Interviewer: The target is an NlpC/P60 domain-containing protein from Pseudomonadota.

Target sequence: MRALILSEARSWIGTPYHHQMSVKGAGCDCLGLVRGVWRALCGPEPEVLPPYAPDWSERTGIDTLSAAAGRWLVPLEALHARPGDVLLFRYAPNGFARHCAILSEPDRILHAWRGQSVCETALGPFWRRRISGAYAFPQN

Starting nanobody, numbered sequentially: QLQLVESGGGLVQAGGSMRLSCAASGSIINAIMGWHRQAPGKQRELVAAIGYRVTVYDDSVKGRFTISRDNTKNTVYLQMNSLKVEDTAVYYCARFASYVTDEYYWGQGTQVTVSS

Designer: Every structure and every effect on binding here comes from a computational prediction, with nothing measured.

Interviewer: What happens on changing the binder's tyrosine 99 to tryptophan, in CDR3?

Designer: The variant ranks higher and becomes the parent. Like tyrosine, Trp99 lies against target Met1, Arg2, Ile5 and Phe137, and its backbone hydrogen-bonds to target Arg2 and Arg82. It gives up contact with target Pro138 but gains a hydrogen bond to Gln139, while binder Val100 reaches target Leu76. The indole may help by offering both a broad nonpolar face and a hydrogen-bond donor.

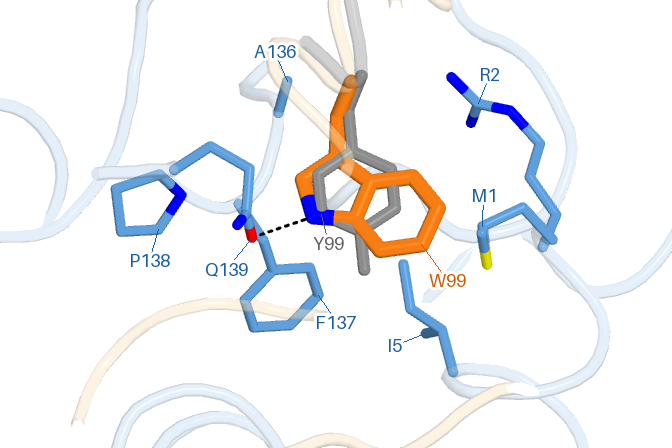
Tyrosine 99 to tryptophan, with the old side chain gray, the new one orange and target residues, including Met1, Ile5, Phe137 and Gln139, blue. These views use one predicted model apiece and draw its polar contacts as dashes; the discussion ignores those that don't recur across predictions.

Interviewer: How about glycine 51 to valine in CDR2, with aspartate 102 to glutamate in CDR3?

Designer: That pair scores far below the parent, and the binder cannot be placed reliably. Binder Gly51 lies just off target Leu4, Ala40 and Leu41, where a branched side chain might not fit. Binder Asp102 forms salt bridges with target Arg2 and Arg82, and glutamate would keep the charge but carry it farther out. Either substitution could be responsible.

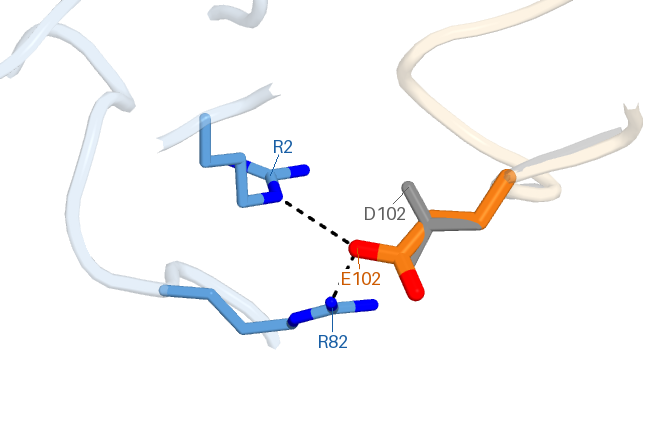
Aspartate 102 to glutamate, with target Arg2 and Arg82.

Interviewer: And isoleucine 32 to valine in CDR1, with phenylalanine 96 to aspartate in CDR3?

Designer: Together they are predicted to be severely damaging, leaving no dependable binding arrangement. In the parent, both residues contact target Met1 and Gln139, and Ile32 also meets target Leu4. Valine trims that nonpolar surface, while aspartate puts a charge where a ring met methionine. Burying that charge is a plausible cost, though the pair doesn't isolate it.

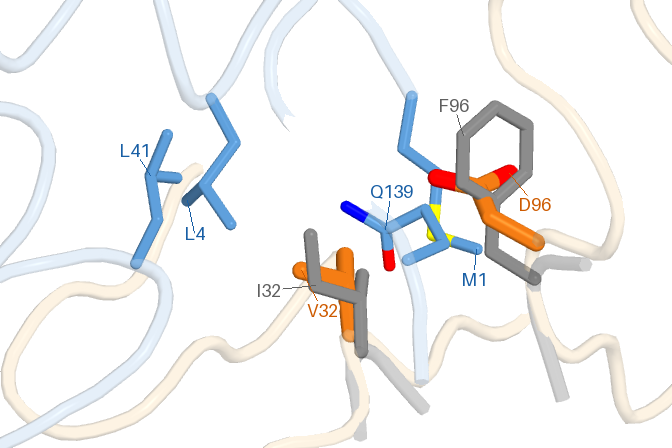
Isoleucine 32 to valine and phenylalanine 96 to aspartate, with target Met1, Leu4, Leu41 and Gln139.

Interviewer: What does asparagine 30 to glycine do in CDR1?

Designer: It is predicted to be tolerated, ranking about level, so the parent stays. In this parent, Asn30 only grazes target Cys42, Gln139 and Asn140, and glycine is similarly peripheral. The asparagine side chain seems to contribute little.

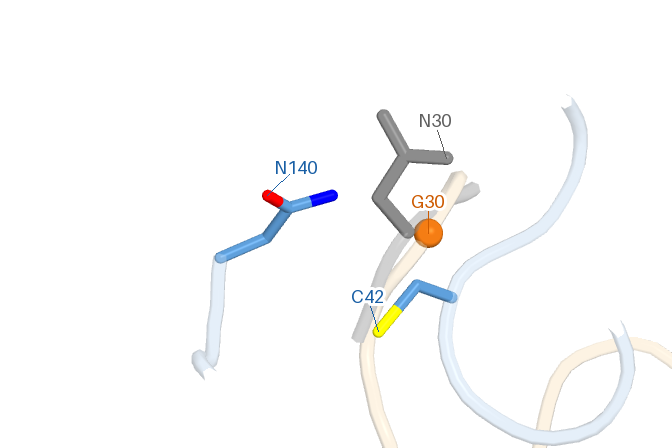
Asparagine 30 to glycine, with target Cys42 and Asn140.

Interviewer: What about arginine 53 to glutamine in CDR2?

Designer: The ranking hardly moves, and arginine is retained. Both residues hydrogen-bond to target Ala40 from backbone to backbone. That bond needs no particular side chain, which probably explains why the positive charge is dispensable.

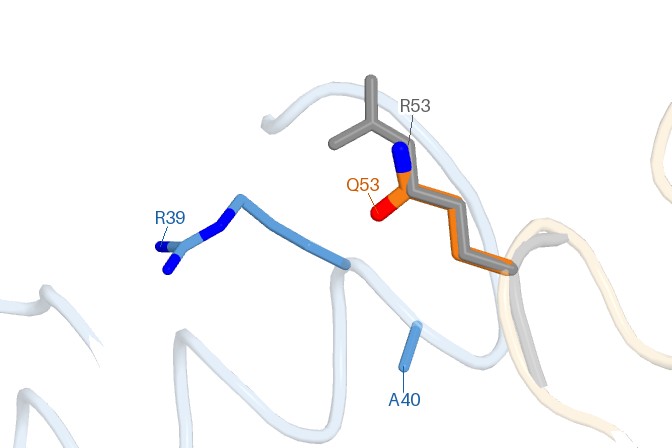
Arginine 53 to glutamine, with target Arg39 and Ala40.

Interviewer: Within CDR3, what comes of arginine 95 to methionine plus valine 100 to isoleucine?

Designer: This variant scores about level with the parent and is not kept. Methionine cannot make Arg95's hydrogen bond to the backbone of target Asn140. Binder Ile100 still meets target Val74, but loses target Leu76 and the backbone hydrogen bond to Arg82. The salt bridge from binder Asp102 to target Arg2 also goes. The contacts don't explain why these losses cost so little.

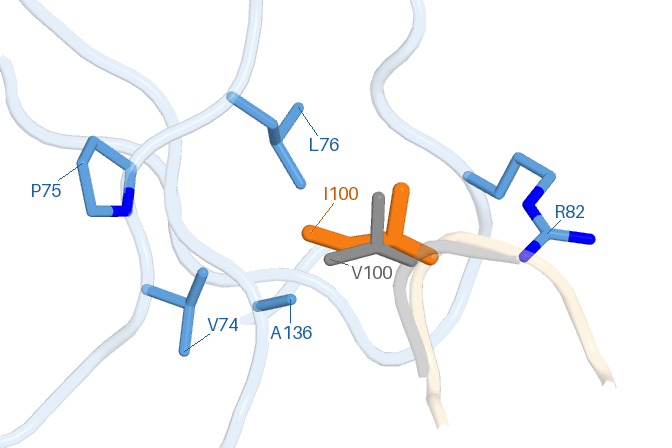
Valine 100 to isoleucine, with target Val74, Leu76 and Arg82.

Interviewer: How does valine 56 to leucine in CDR2 fare alongside serine 98 to threonine in CDR3?

Designer: It ranks far lower, with no trustworthy complex predicted. Binder Val56 rests against Ala3 and Leu4 on a target helix, whereas binder Ser98 only skims target Gln139. Leucine may be too long to sit against the helix, or threonine's branch may disturb CDR3.

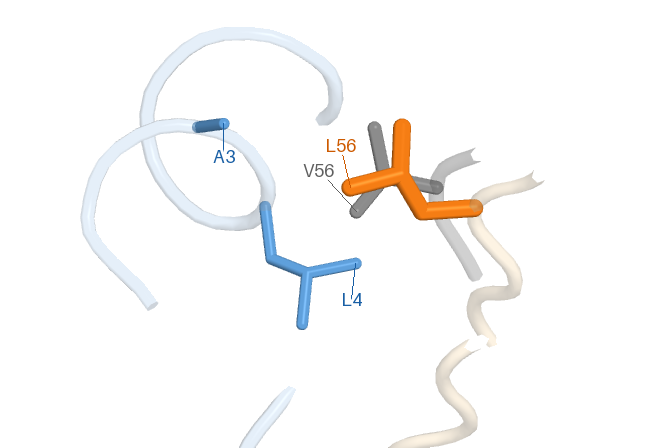
Valine 56 to leucine, with target Ala3 and Leu4.

Interviewer: And threonine 55 to tyrosine in CDR2, with phenylalanine 96 to methionine?

Designer: The pair is predicted to be tolerated but brings no gain, so the parent stands. Binder position 55 stays at the fringe of target Leu4. Met96 keeps the contact with target Met1 and drops Gln139, suggesting that a flexible nonpolar chain can stand in for the ring. Binder Ile32 loses target Leu4 and Gln139, perhaps offset by binder His36 meeting target Met1 and by new hydrogen bonds to target Pro138 and Asn140.

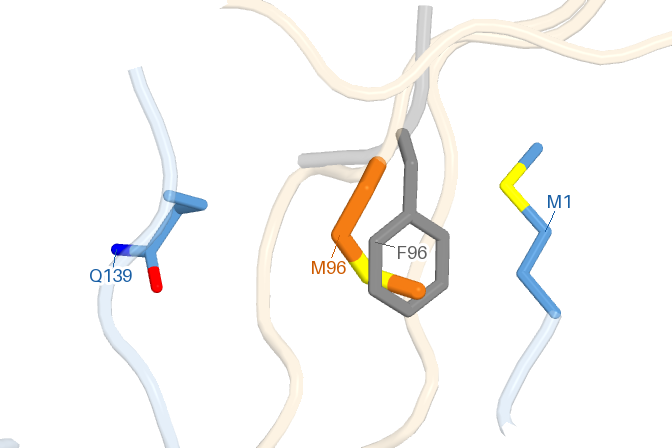
Phenylalanine 96 to methionine, with target Met1 and Gln139.

Interviewer: What if phenylalanine 96 to aspartate comes with serine 98 to glycine?

Designer: That variant is far inferior by the score, and its position on the target is uncertain. It removes the ring lying against target Met1 and Gln139, and glycine may loosen the loop. Both variants containing Asp96 fall sharply while the one with Met96 holds level. That suggests a need for nonpolar character here, although each carries another substitution.

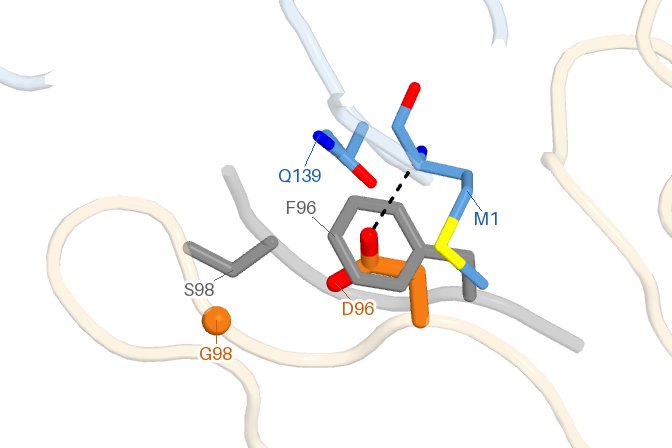
Phenylalanine 96 to aspartate and serine 98 to glycine, with target Met1 and Gln139.

Interviewer: What is the result of valine 54 to methionine in CDR2?

Designer: It is predicted to be strongly damaging. Methionine keeps valine's contacts with target Leu4 and Ala40 and extends to Glu8, while binder Phe96 loses target Gln139. Position 54 faces helical residues from separate stretches of the target, so a longer chain may wedge against them and shift the binder. An added contact need not mean a better fit.

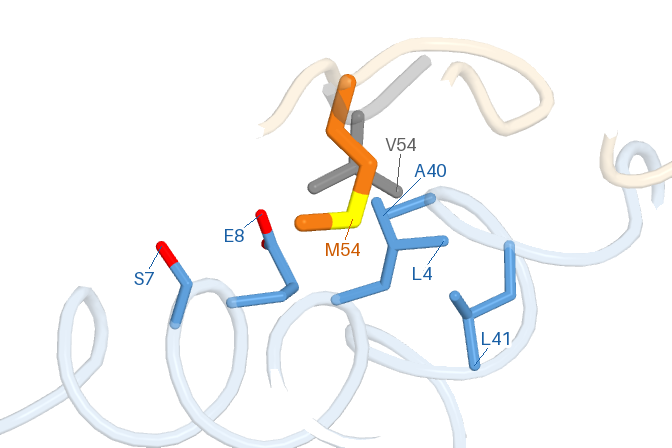
Valine 54 to methionine, with target Leu4, Glu8 and Ala40.

Interviewer: How about arginine 53 to leucine?

Designer: It ranks alongside the parent, which is kept. The backbone hydrogen bond to target Ala40 persists, and leucine adds nonpolar contact with the same residue. With charged, polar and nonpolar side chains faring alike, the backbone appears to be what matters.

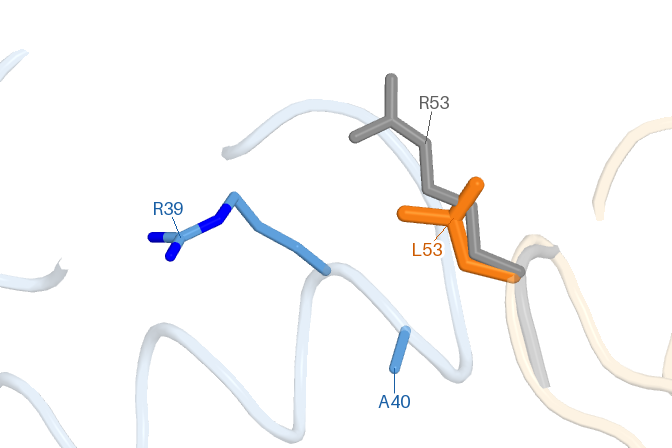
Arginine 53 to leucine, with target Arg39 and Ala40.

Interviewer: In CDR3, what about alanine 97 to leucine with tryptophan 99 to phenylalanine?

Designer: This combination scores above the parent and replaces it. Phe99 keeps the contacts with target Met1, Arg2, Ile5 and Phe137 and the backbone hydrogen bonds to Arg2 and Arg82. It loses the bond to target Gln139 but reaches Leu41. Binder Leu97, like alanine, only brushes target Gln139. Elsewhere, binder Arg53 settles against target Ala40, and binder Val100 loses its bond to target Arg82. A wholly nonpolar ring may suit this largely hydrophobic patch, but leucine could also help by shaping the loop.

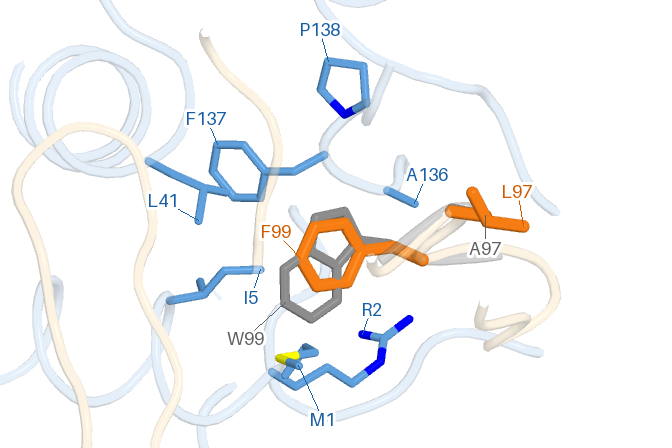
Tryptophan 99 to phenylalanine and alanine 97 to leucine, with target Met1, Ile5, Leu41 and Phe137.

Interviewer: And valine 54 to tyrosine?

Designer: The variant ranks far below the new parent, and no convincing complex emerges. Valine fits against target Leu4 and Ala40, where a rigid aromatic ring probably lacks room. That agrees with the methionine result.

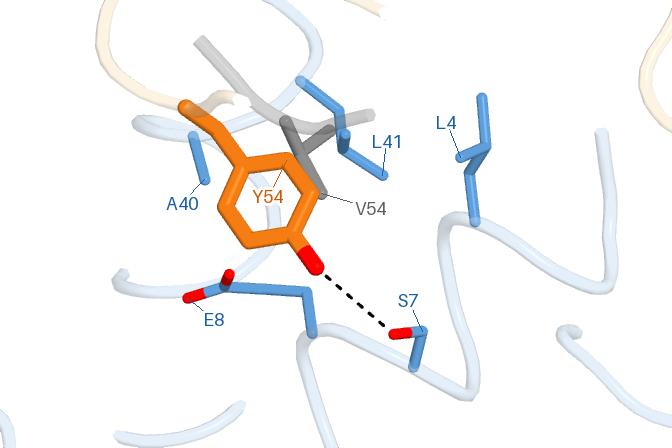
Valine 54 to tyrosine, with target Leu4, Ser7, Glu8 and Ala40.

Interviewer: In CDR1, what follows from asparagine 30 to threonine and alanine 31 to leucine?

Designer: The pair is predicted to be advantageous, and both are carried forward. In the parent, the backbone of Asn30 hydrogen-bonds to target Gln139. Thr30 instead engages target Asn140 through both backbone and side chain. Binder Leu31 makes only glancing contact with that asparagine, and binder Arg53 eases off target Ala40 while keeping its backbone bond. Threonine's hydroxyl may secure the target's C-terminal end, though the credit belongs to the pair.

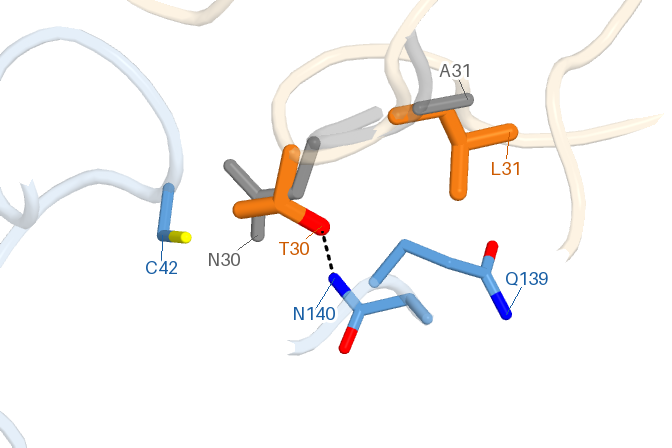
Asparagine 30 to threonine and alanine 31 to leucine, with target Cys42, Gln139 and Asn140.

Interviewer: What about alanine 49 to leucine in CDR2, with valine 100 to threonine?

Designer: By the score, that is greatly inferior. Leu49 meets target Met1 and Leu4 as alanine does, but the binder's framework residue Leu46 loses its contact with Met1. Binder Thr100 largely gives up valine's contact with target Val74. Crowding at position 49 could be the cause, as could a hydroxyl replacing a methyl beside a nonpolar partner.

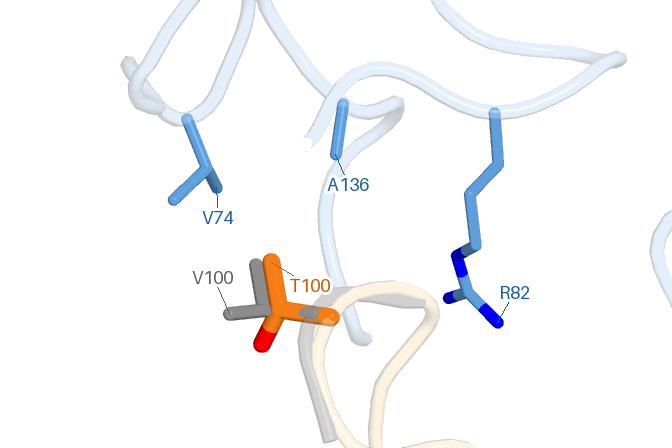
Valine 100 to threonine, with target Val74, Arg82 and Ala136.

Interviewer: How do isoleucine 32 to leucine and glycine 51 to serine work out?

Designer: They score roughly even with the parent, so neither is adopted. Here binder Ile32 contacts target Leu41, and leucine adds Leu4 and Gln139. Binder Ser51 nestles against target Leu4 and Leu41 and hydrogen-bonds to the backbone of Ala40. Binder Arg53 and Val54 also gain contact, with target Ala40 and Glu8 respectively. Serine evidently fits, but it is unclear why the richer contacts bring no gain.

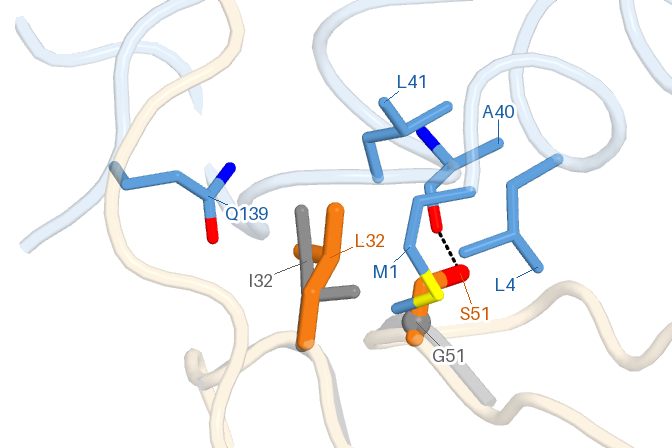
Isoleucine 32 to leucine and glycine 51 to serine, with target Leu4, Ala40, Leu41 and Gln139.

Interviewer: And threonine 30 to histidine with valine 54 to tryptophan?

Designer: That is predicted to be highly damaging, with no reliable placement of the binder. Histidine removes the hydroxyl that bonds to target Asn140, and tryptophan brings great bulk to the site beside target Leu4 and Ala40. The methionine and tyrosine results make position 54 the likelier culprit, without clearing histidine.

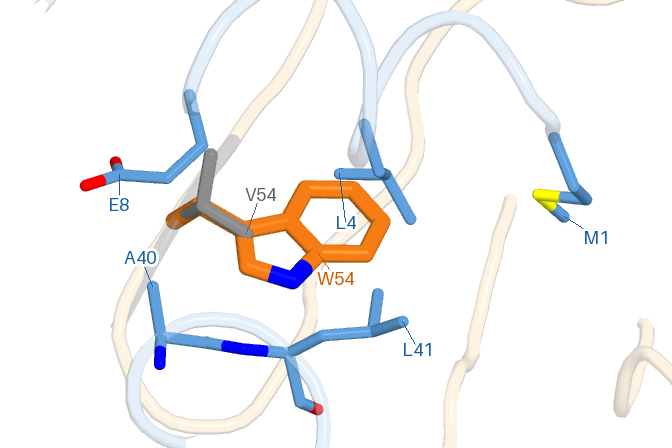
Valine 54 to tryptophan, overlaid on the parent's pose, with target Leu4, Glu8, Ala40 and Leu41.

Interviewer: What about tyrosine 52 to leucine in CDR2, with phenylalanine 99 to leucine?

Designer: The variant ranks much lower, its binding mode is unresolved, and the parent stays. Binder Tyr52 covers the target loop of Cys42, Gly43 and Pro44 while its backbone bonds to those of target Ala40 and Leu41. Binder Phe99 occupies the patch around target Ile5 and Phe137. Leucine is nonpolar but lacks a broad, flat face, which may matter at either site or both.

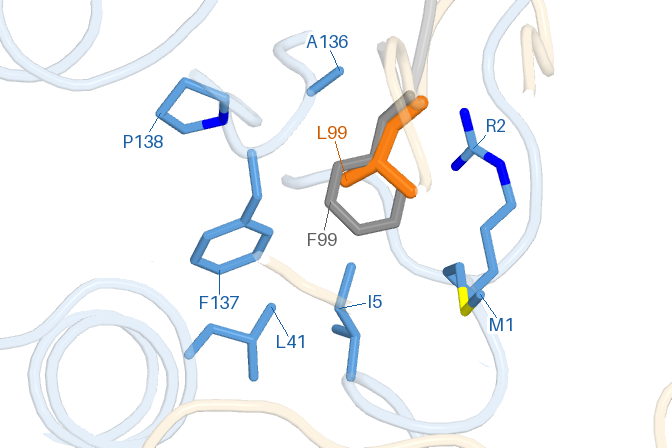
Phenylalanine 99 to leucine, with target Met1, Arg2, Ile5, Leu41 and Phe137.

Interviewer: Which design is best overall?

Designer: It combines asparagine 30 to threonine, alanine 31 to leucine, alanine 97 to leucine and tyrosine 99 to phenylalanine, reached by way of tryptophan. It ranks far higher than the starting nanobody, and its interface is predicted with confidence.

Its sequence is: QLQLVESGGGLVQAGGSMRLSCAASGSIITLIMGWHRQAPGKQRELVAAIGYRVTVYDDSVKGRFTISRDNTKNTVYLQMNSLKVEDTAVYYCARFLSFVTDEYYWGQGTQVTVSS

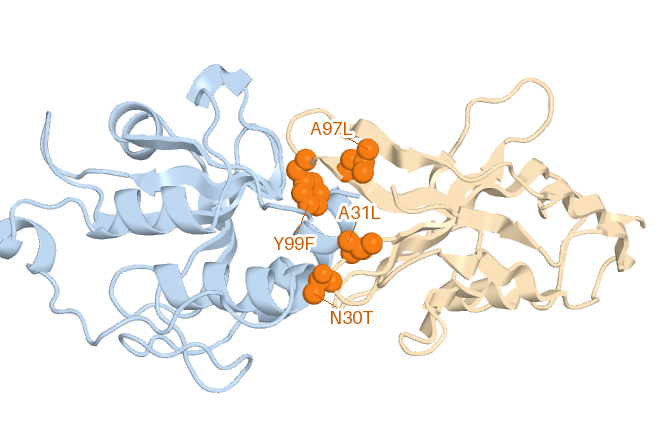
The whole final complex, with the target pale blue, the binder pale orange and side chains that differ from the start as orange spheres.

Interviewer: So what does this target want from a binder?

Designer: The predictions favor nonpolar cover around the target's N-terminus. That means an aromatic ring at binder position 99, against target Met1, Ile5, Leu41 and Phe137, and phenylalanine or methionine at position 96. Binder Leu46 and Tyr104 also flank target Met1, and aliphatic residues suit binder positions 32 and 100.

In CDR2, they favor compact side chains at positions 49, 51, 54 and 56, facing the target's helices. Binder Tyr52 supplies a ring and backbone hydrogen bonds, while position 53 accepts varied side chains. The best design's polar links include binder Thr30 to target Asn140 and binder Asp102 to target Arg82.

The clearest thing to avoid is a larger residue at binder position 54. Less firmly, since the evidence comes from paired substitutions, the predictions disfavor aspartate at 96, leucine at 49 or 56, and replacing the rings at both 52 and 99 with leucine.